How does a small protein grip a helical surface where greasy patches lie beside charged side chains? The target, subunit IIA of a PTS lactose/cellobiose transporter from Erysipelotrichaceae, poses this problem: a binder has to cover exposed hydrocarbon without burying nearby polar groups unpaired.

Target sequence: MTKDELDMVSFGIIADAGDGKSYAFDALSAARKGDFGSCEALLAKARAAIEKGRRAQTDLLFAEMNGEHHEVNVLLVHSQDHLMDAMQTMDLVTELIVQIKEQKKLEKRVEELERRIEK

Starting minibinder, 92 residues: SEKLRRALYWFLRDAPYELLTAEEVIRYGANYAISQNVSGEEFIRLVRKVLAELEESGEGEDIDVSGFDWDEFREEVERKREEYERRKAASQ

Predicted starting complex, target first:
């Protein structure tokens, strides 16, 4: 694998990770608006993008294990940071969405109780 | 392409500027853009759009392109595209 080919694969990982992060934050935004249908669709897109980046990473590792050597450079190293950050973002966004759902459920319950008391 | 714009956004925002100049970061993106058959003109438009977005959000503080010659860079990208196509053809 040439340096240019390695750089292209590495930036492709950055691009896949970027899609994942963008879709994850879009899902969080949809959840804050109460649009959980769009939220779930965007989470699915985020997962698919991250999986694509992970596959590209695995392909690079597999090639190295089978004797295909390539020069480690800054872009390759940094592409792993983007992938790991997207994976962490997905985990955190998922937890935040769970909390948003619980908060909206609680708000609805409080409104129901307030109506009963004000009778 | 929207995928390239998103990649540029996150990479320009989070690049290790302790090790790379903004110019080097943009050049990495150009190599990828060539592989995706994106013209140099469209690539530069996307980069400028992303830089404006980052400045508006306050996330572009580490990105210094004040000395960047965009016209010379456009010519550089076109030369790289021609070289890429020649190497690709020679590998046939």
């Amino acid at each position: 694998m040439t340096k240019d080919e390695l750089d292209m694969v590495s930036f492709g990982i950055i691009a896949d990770a970027g899609d994942g992060k963008s879709y994850a934050f879009d899902a969080l935004s949809a959840a804050r608006k109460g649009d959980f249908g769009s939220c779930e669709a965007l989470l699915a897109k985020a997962r698919a993008a991250i999986e694509k980046g992970r596959r590209a990473q695995t392909d690079l590792l597999f090639a190295e294990m089978n004797g295909e050597h390539h020069e480690v450079n800054v872009l390759l190293v940094h592409s792993q940071d983007h992938l790991m950050d997207a994976m962490q973002t997905m985990d955190l966004v998922t937890e935040l969405i769970v909390q948003i759902k619980e908060q909206k459920k609680l708000e609805k319950r409080v409104e129901e109780l307030e109506r009963r008391i004000e009778k | 392409s929207e995928k390239l714009r998103r990649a540029l956004y996150w990479f320009l925002r989070d690049a290790p500027y302790e090790l790379l100049t903004a110019e080097e970061v943009i050049r990495y993106g150009a190599n990828y853009a060539i592989s995706q058959n994106v013209s140099g003109e469209e690539f530069i438009r996307l980069v400028r759009k992303v830089l404006a977005e980052l400045e508006e959000s306050g996330e572009g503080e580490d990105i210094d392109v004040s000395g960047f010659d965009w016209d010379e860079f456009r010519e550089e990208v076109e030369r790289k595209r021609e070289e890429y196509e020649r190497r690709k053809a020679a590998s046939q």

Every structure and outcome here is a computational prediction, and no binding has been measured.

The binder's helix 1 lies across the site, setting W10 against target G18, K21 and F25 and pairing D14 with target K21. Helix 2 covers target M8 and F11, and helix 4 reaches target D4 and M8. Both chains have an F11 and an A15, so target residues are always marked as such. Each mutant is compared with its parent, the best design so far.

We begin with K3T, F11Y and A15L. In helix 1, K3 forms salt bridges with target D16 and D19, and F11 nestles among target F11, I14, L75, H78 and H82. Loop residue A15 grazes target H78. These mutations likely make the binder much looser than the parent. No reliable bound arrangement emerges. Lost charge pairing or a buried tyrosine hydroxyl could be responsible.

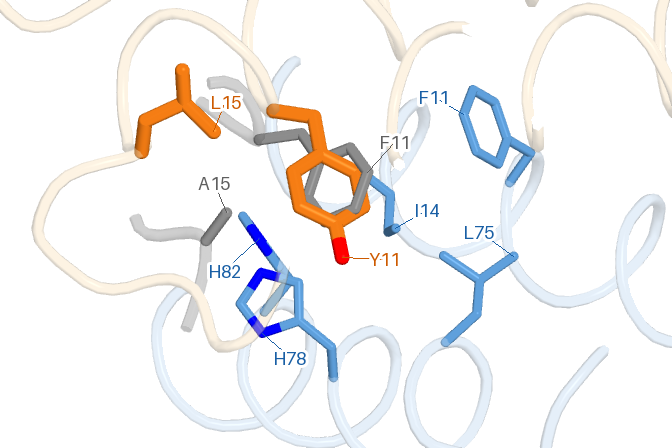
F11Y and A15L near target F11, I14, L75, H78 and H82, with old side chains gray, new ones orange and target residues blue. Only one of the repeated predictions is pictured each time, with dashes for its possible hydrogen bonds; the text counts only contacts that most of the models share.

Next come R6F, A7D and Y28K. R6 pairs with target D19 and hydrogen-bonds to target Y23, A7 rests on target F11 and A15, and Y28, in helix 2, covers target D7, F11 and L75. The predicted consequence for complex formation is a large loss. The binder cannot be placed with confidence, plausibly because two new charges face the ring of target F11.

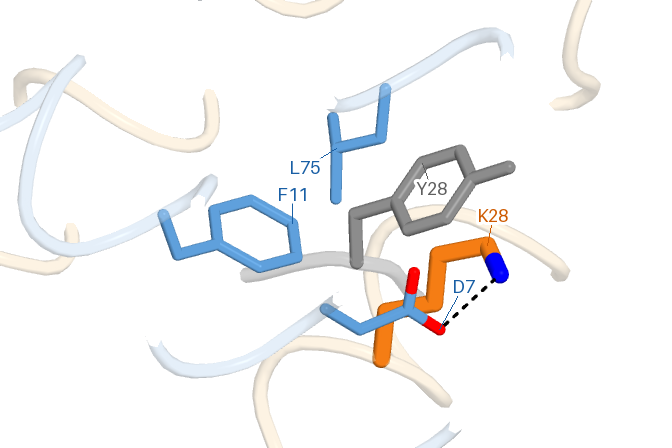
Y28K beside target D7, F11 and L75.

K3S and Y32I replace the lysine paired with target D16 and D19 and a helix 2 tyrosine lying over target F11, G12 and A15. Predicted binding is greatly weakened, and the docking is uncertain. Glycine and alanine leave a shallow surface that may suit a flat ring better than branched isoleucine, though the salt bridges are removed too.

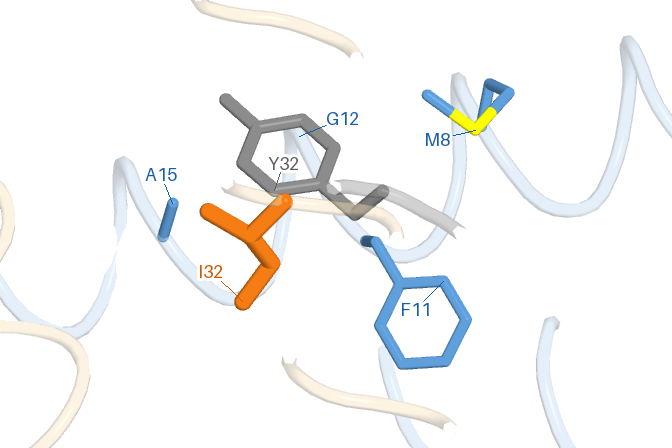
Y32I beside target M8, F11, G12 and A15.

F11H, Y28H and Y32M change three aromatic residues that all touch target F11. The mutant likely binds far more loosely than the parent, and it has no well-defined position on the target. Histidine is smaller and more polar than the rings it replaces, and methionine is flexible, so the aromatic cluster probably loses its fit.

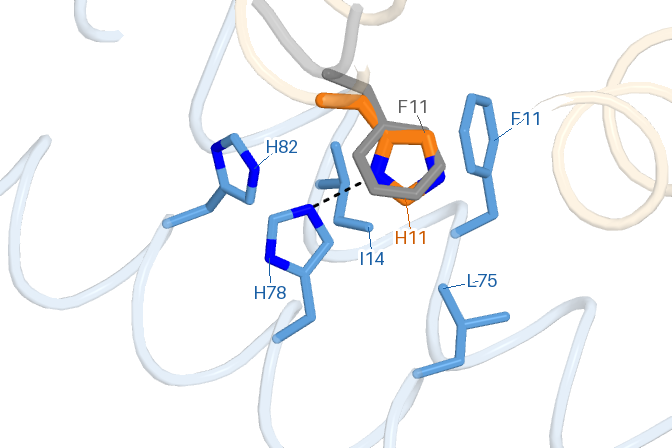
F11H among target F11, I14, L75, H78 and H82.

Now consider A7E, A15M and Y28I. A7 faces target F11 and A15, the binder's A15 skims target H78, and Y28 spans target D7, F11 and L75. The computed result is a loss in binding, with no dependable contacts to inspect. Glutamate may be too large and too charged for alanine's place, and isoleucine may lack tyrosine's reach.

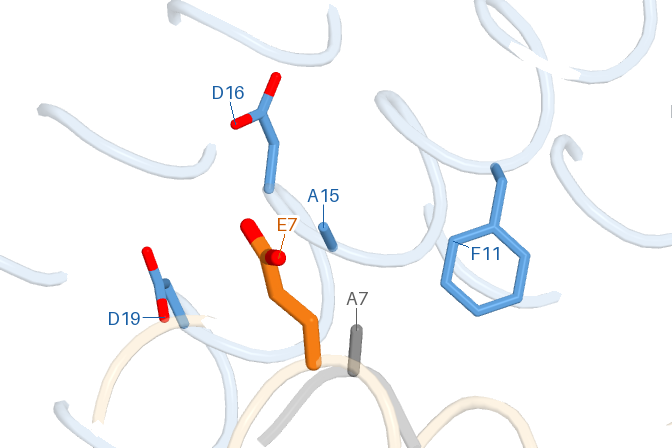
A7E, laid onto the parent's pose, near target F11, A15, D16 and D19.

R6F and F11L exchange the arginine lying along target D19, S22 and Y23 and the ring beside target I14, L75 and H78. Binding is predicted to weaken sharply. The complex is poorly defined, but leucine may underfill the space, while phenylalanine offers the polar patch no hydrogen bonds.

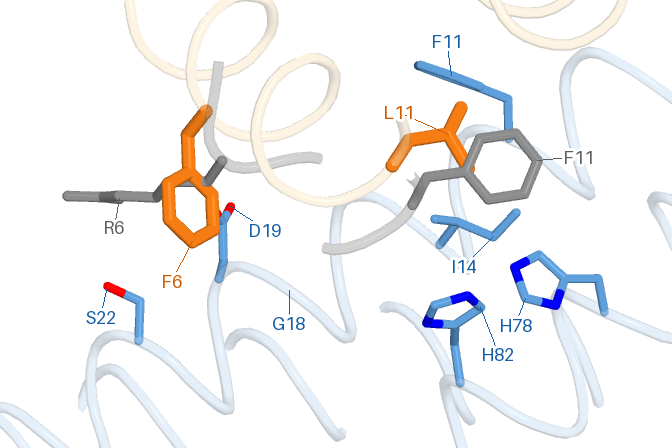
F11L and R6F with target F11, I14, D19, S22, H78 and H82.

R6A and F11I alter the same positions, one paired with target D19 and the other seated against target F11 and I14. A much looser binder is the likely result, again with no settled geometry. Alanine has no polar group to offer, and isoleucine probably cannot reproduce the packing of a ring.

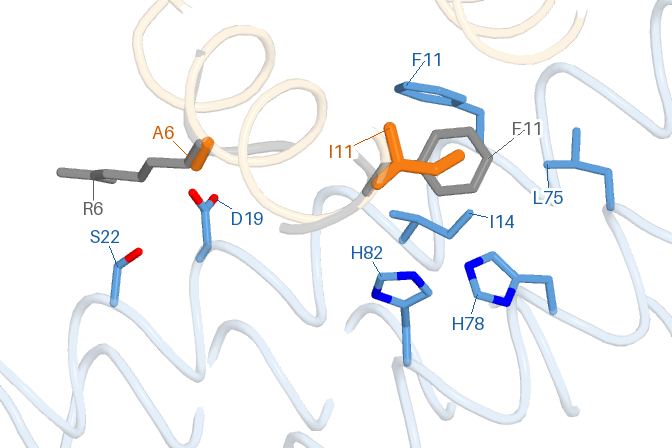
F11I and R6A with target F11, I14, D19, S22, L75 and H78.

Take R6N, L20F and N31T. R6 forms its salt bridge with target D19, loop residue L20 touches target V74, and N31, in helix 2, only brushes target M8. The predicted effect on complex formation is a gain, and this mutant becomes the parent. N6 hydrogen-bonds to target D19 and S22, F20 reaches both target V74 and H78, and T31 settles against target M8. K3 gains packing against target D16 but loses its bridge to target D19, and D14 loses a backbone hydrogen bond with target H78. Broader nonpolar contact and a compact polar side chain may outweigh these losses, although no single mutation can be credited.

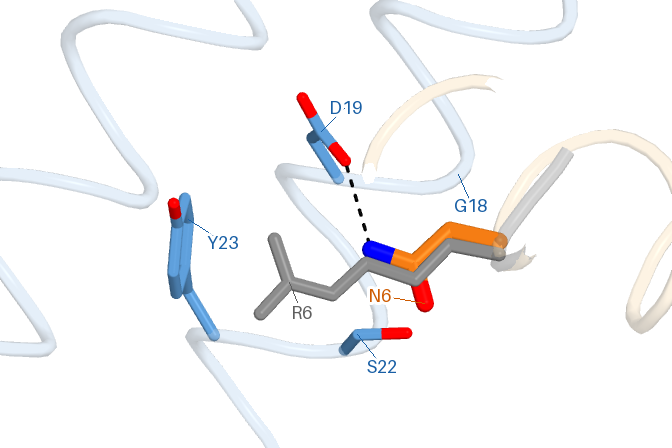
R6N beside target G18, D19, S22 and Y23.

N6R and F20L reverse two of those mutations, at target D19 and S22 and at target V74 and H78, while Y28W enlarges the ring on target D7, F11 and L75. Modelled binding is greatly weakened relative to the new parent, and no trustworthy complex results. Since R6 and L20 allow a defined interface in the starting design, crowding by tryptophan is a reasonable suspect.

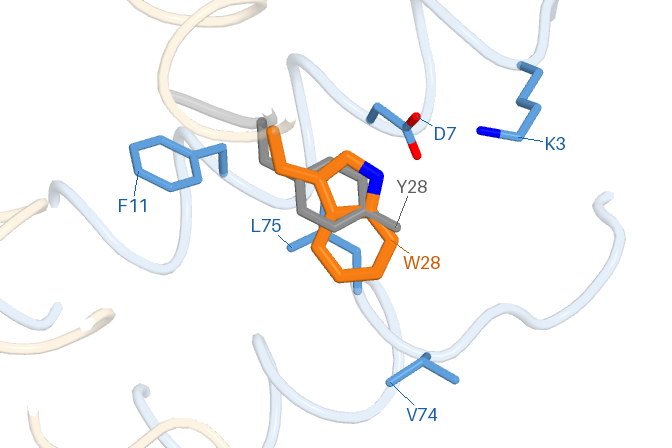
Y28W near target K3, D7, F11, V74 and L75.

N6H, Y32V and R87K affect the hydrogen bonds to target D19 and S22, the cover over target F11, G12 and A15, and the helix 4 salt bridge to target D4. Together they likely loosen binding a great deal. The binder's placement is unresolved. Valine may cover too little surface, and the other two mutations change the geometry of polar groups.

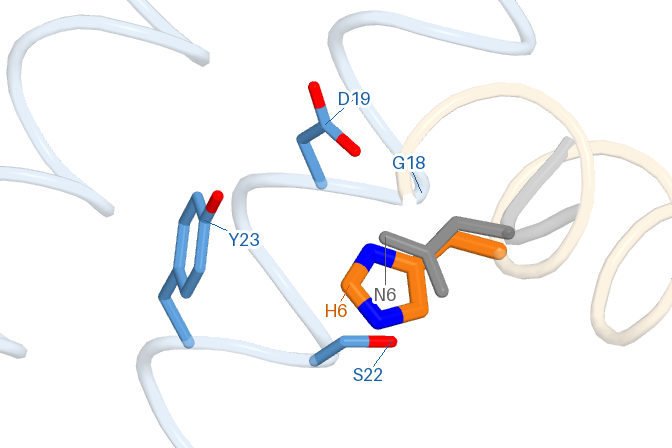
N6H beside target G18, D19, S22 and Y23.

With E2K, P16Q and F20Y, we change a helix 1 residue that scarcely meets target D19, a loop proline resting on target H78, and the ring spanning target V74 and H78. The expected consequence is a loss of affinity. K2 only grazes target D19 and Y23, Q16 makes no lasting contact, and Y20 keeps target H78 but leaves target V74. E18 now hydrogen-bonds to target H78, which apparently does not repay the lost nonpolar packing.

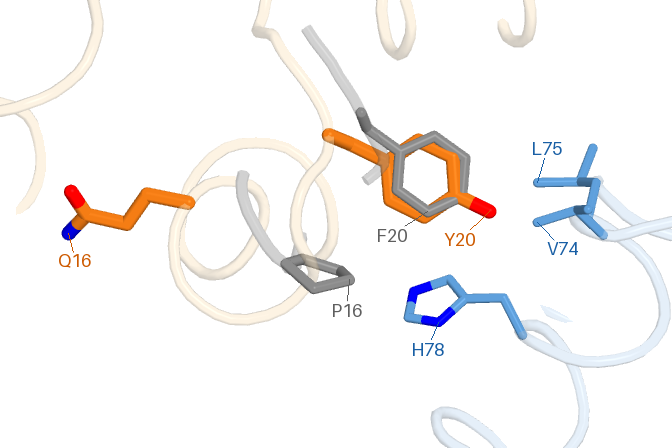
F20Y and P16Q near target V74, L75 and H78.

G40A, L46I and R48K all fall in helix 3, where none of the three residues steadily touches the target. Predicted binding improves, and all three mutations are carried forward. The new side chains also stay clear of the target, so contacts do not explain the result. Alanine favors a helix more than glycine does and might steady the fold.

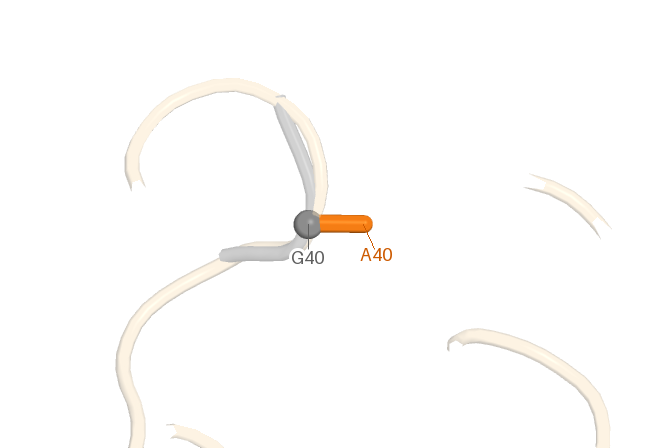
G40A, with no target residue close enough to draw.

A7L, F11I and Y84I return us to the interface. In this parent A7 touches target F11, I14 and A15, the binder's F11 sits by target I14, L75 and H78, and Y84, in helix 4, leans on target M8. The mutant is likely a far looser binder, and no clear binding mode appears. Leucine may crowd the close approach of the helices, while each isoleucine gives up a broad ring surface.

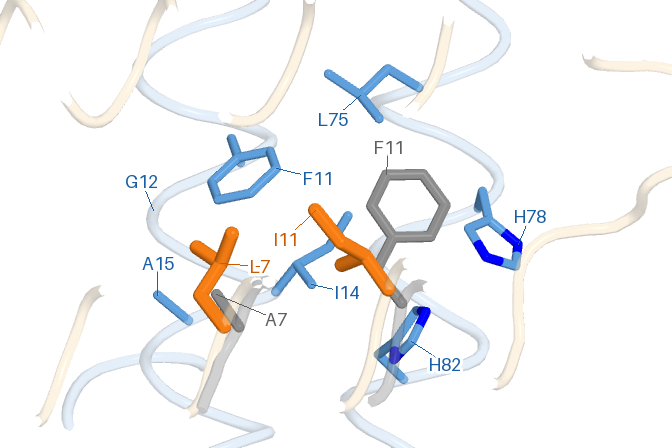
F11I and A7L, laid onto the parent's pose, near target F11, I14, A15, L75 and H78.

Y28L, T31N and R81L replace the ring over target D7, F11 and L75, the threonine against target M8, and a helix 4 arginine with no stable target contact. The computed effect on complex formation is a large loss, leaving the contacts uncertain. Poorer packing along helix 2 is a plausible cause.

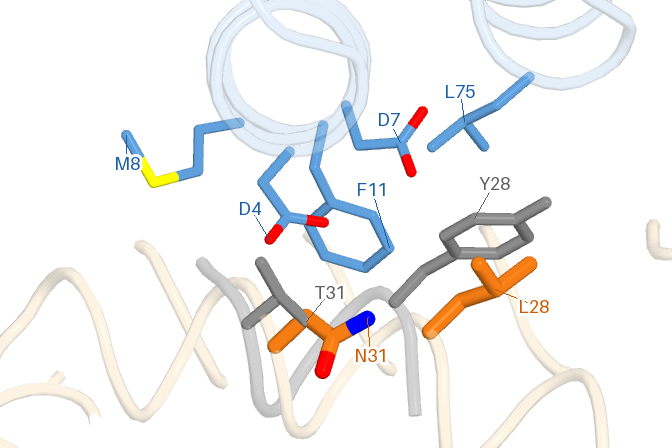
Y28L and T31N with target D4, D7, M8, F11 and L75.

F11W and A15S change the ring surrounded by target F11, I14, L75, H78 and H82 and the alanine just reaching target H78. Binding is predicted to weaken. W11 keeps the same neighbors and adds a hydrogen bond to target H78, as does E18, while L4 meets target F11 and F20 meets target L75. However, D14 loses its salt bridge with target K21, and P16 leaves target H78. The larger ring may shift the binder, so added contacts need not mean a better fit.

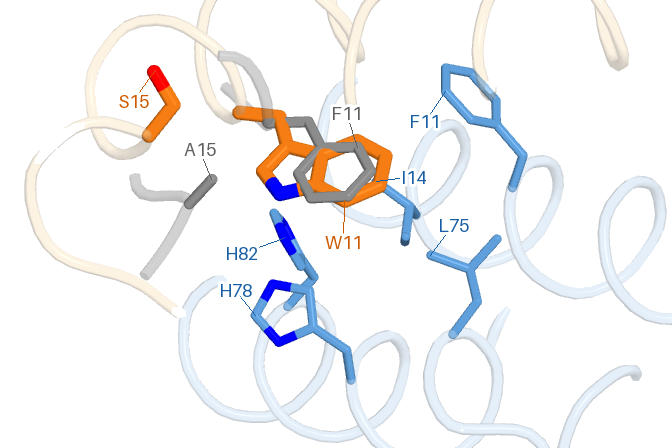
F11W and A15S near target F11, I14, L75, H78 and H82.

A33G and V50A shorten residues in helices 2 and 3, neither in regular contact with the target. They likely make the binder tighter than the parent, and both are kept. The new residues also lie off the interface, but K3 regains its bridge to target D19, L4 meets target F11, and N6 trades its hydrogen bond to target D19 for one to the backbone of target G18. The smaller side chains may let the helices settle differently.

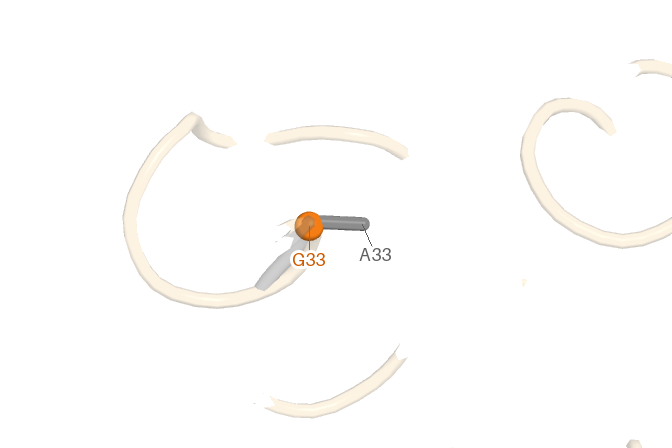
A33G, with no target residue close enough to draw.

This mutant is the best design overall, carrying R6N, L20F, N31T, A33G, G40A, L46I, R48K and V50A. Its interface is confidently modelled, and it is predicted to bind much better than the starting design.

Final sequence: SEKLRNALYWFLRDAPYELFTAEEVIRYGATYGISQNVSAEEFIRIVKKALAELEESGEGEDIDVSGFDWDEFREEVERKREEYERRKAASQ

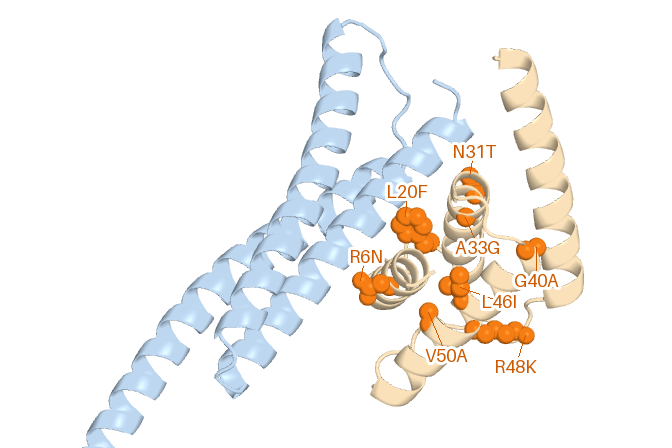
The final complex, with the target pale blue, the binder pale orange and side chains that differ from the start as orange spheres.

Because every mutant combines mutations, lessons about single positions remain inferences. The predictions favor an aromatic cluster around target F11, with phenylalanine at binder position 11, tyrosines at 28 and 32, and a small alanine at 7. Around it they favor phenylalanine at 20 and proline at 16 for the patch at target V74 and H78, and threonine at 31 against target M8. W10 and Y84 provide further ring contacts throughout the successive parents.

At the polar rim, the favored design uses asparagine at 6 for target G18 and S22, and complementary charges: K3 for target D16 and D19, D14 for target K21, and R87 for target D4. Modest changes away from the interface can also help. The predictions disfavor charge or bulk at position 7, polar replacements in the contacting loop, and changes to the size, shape or polarity of the central rings.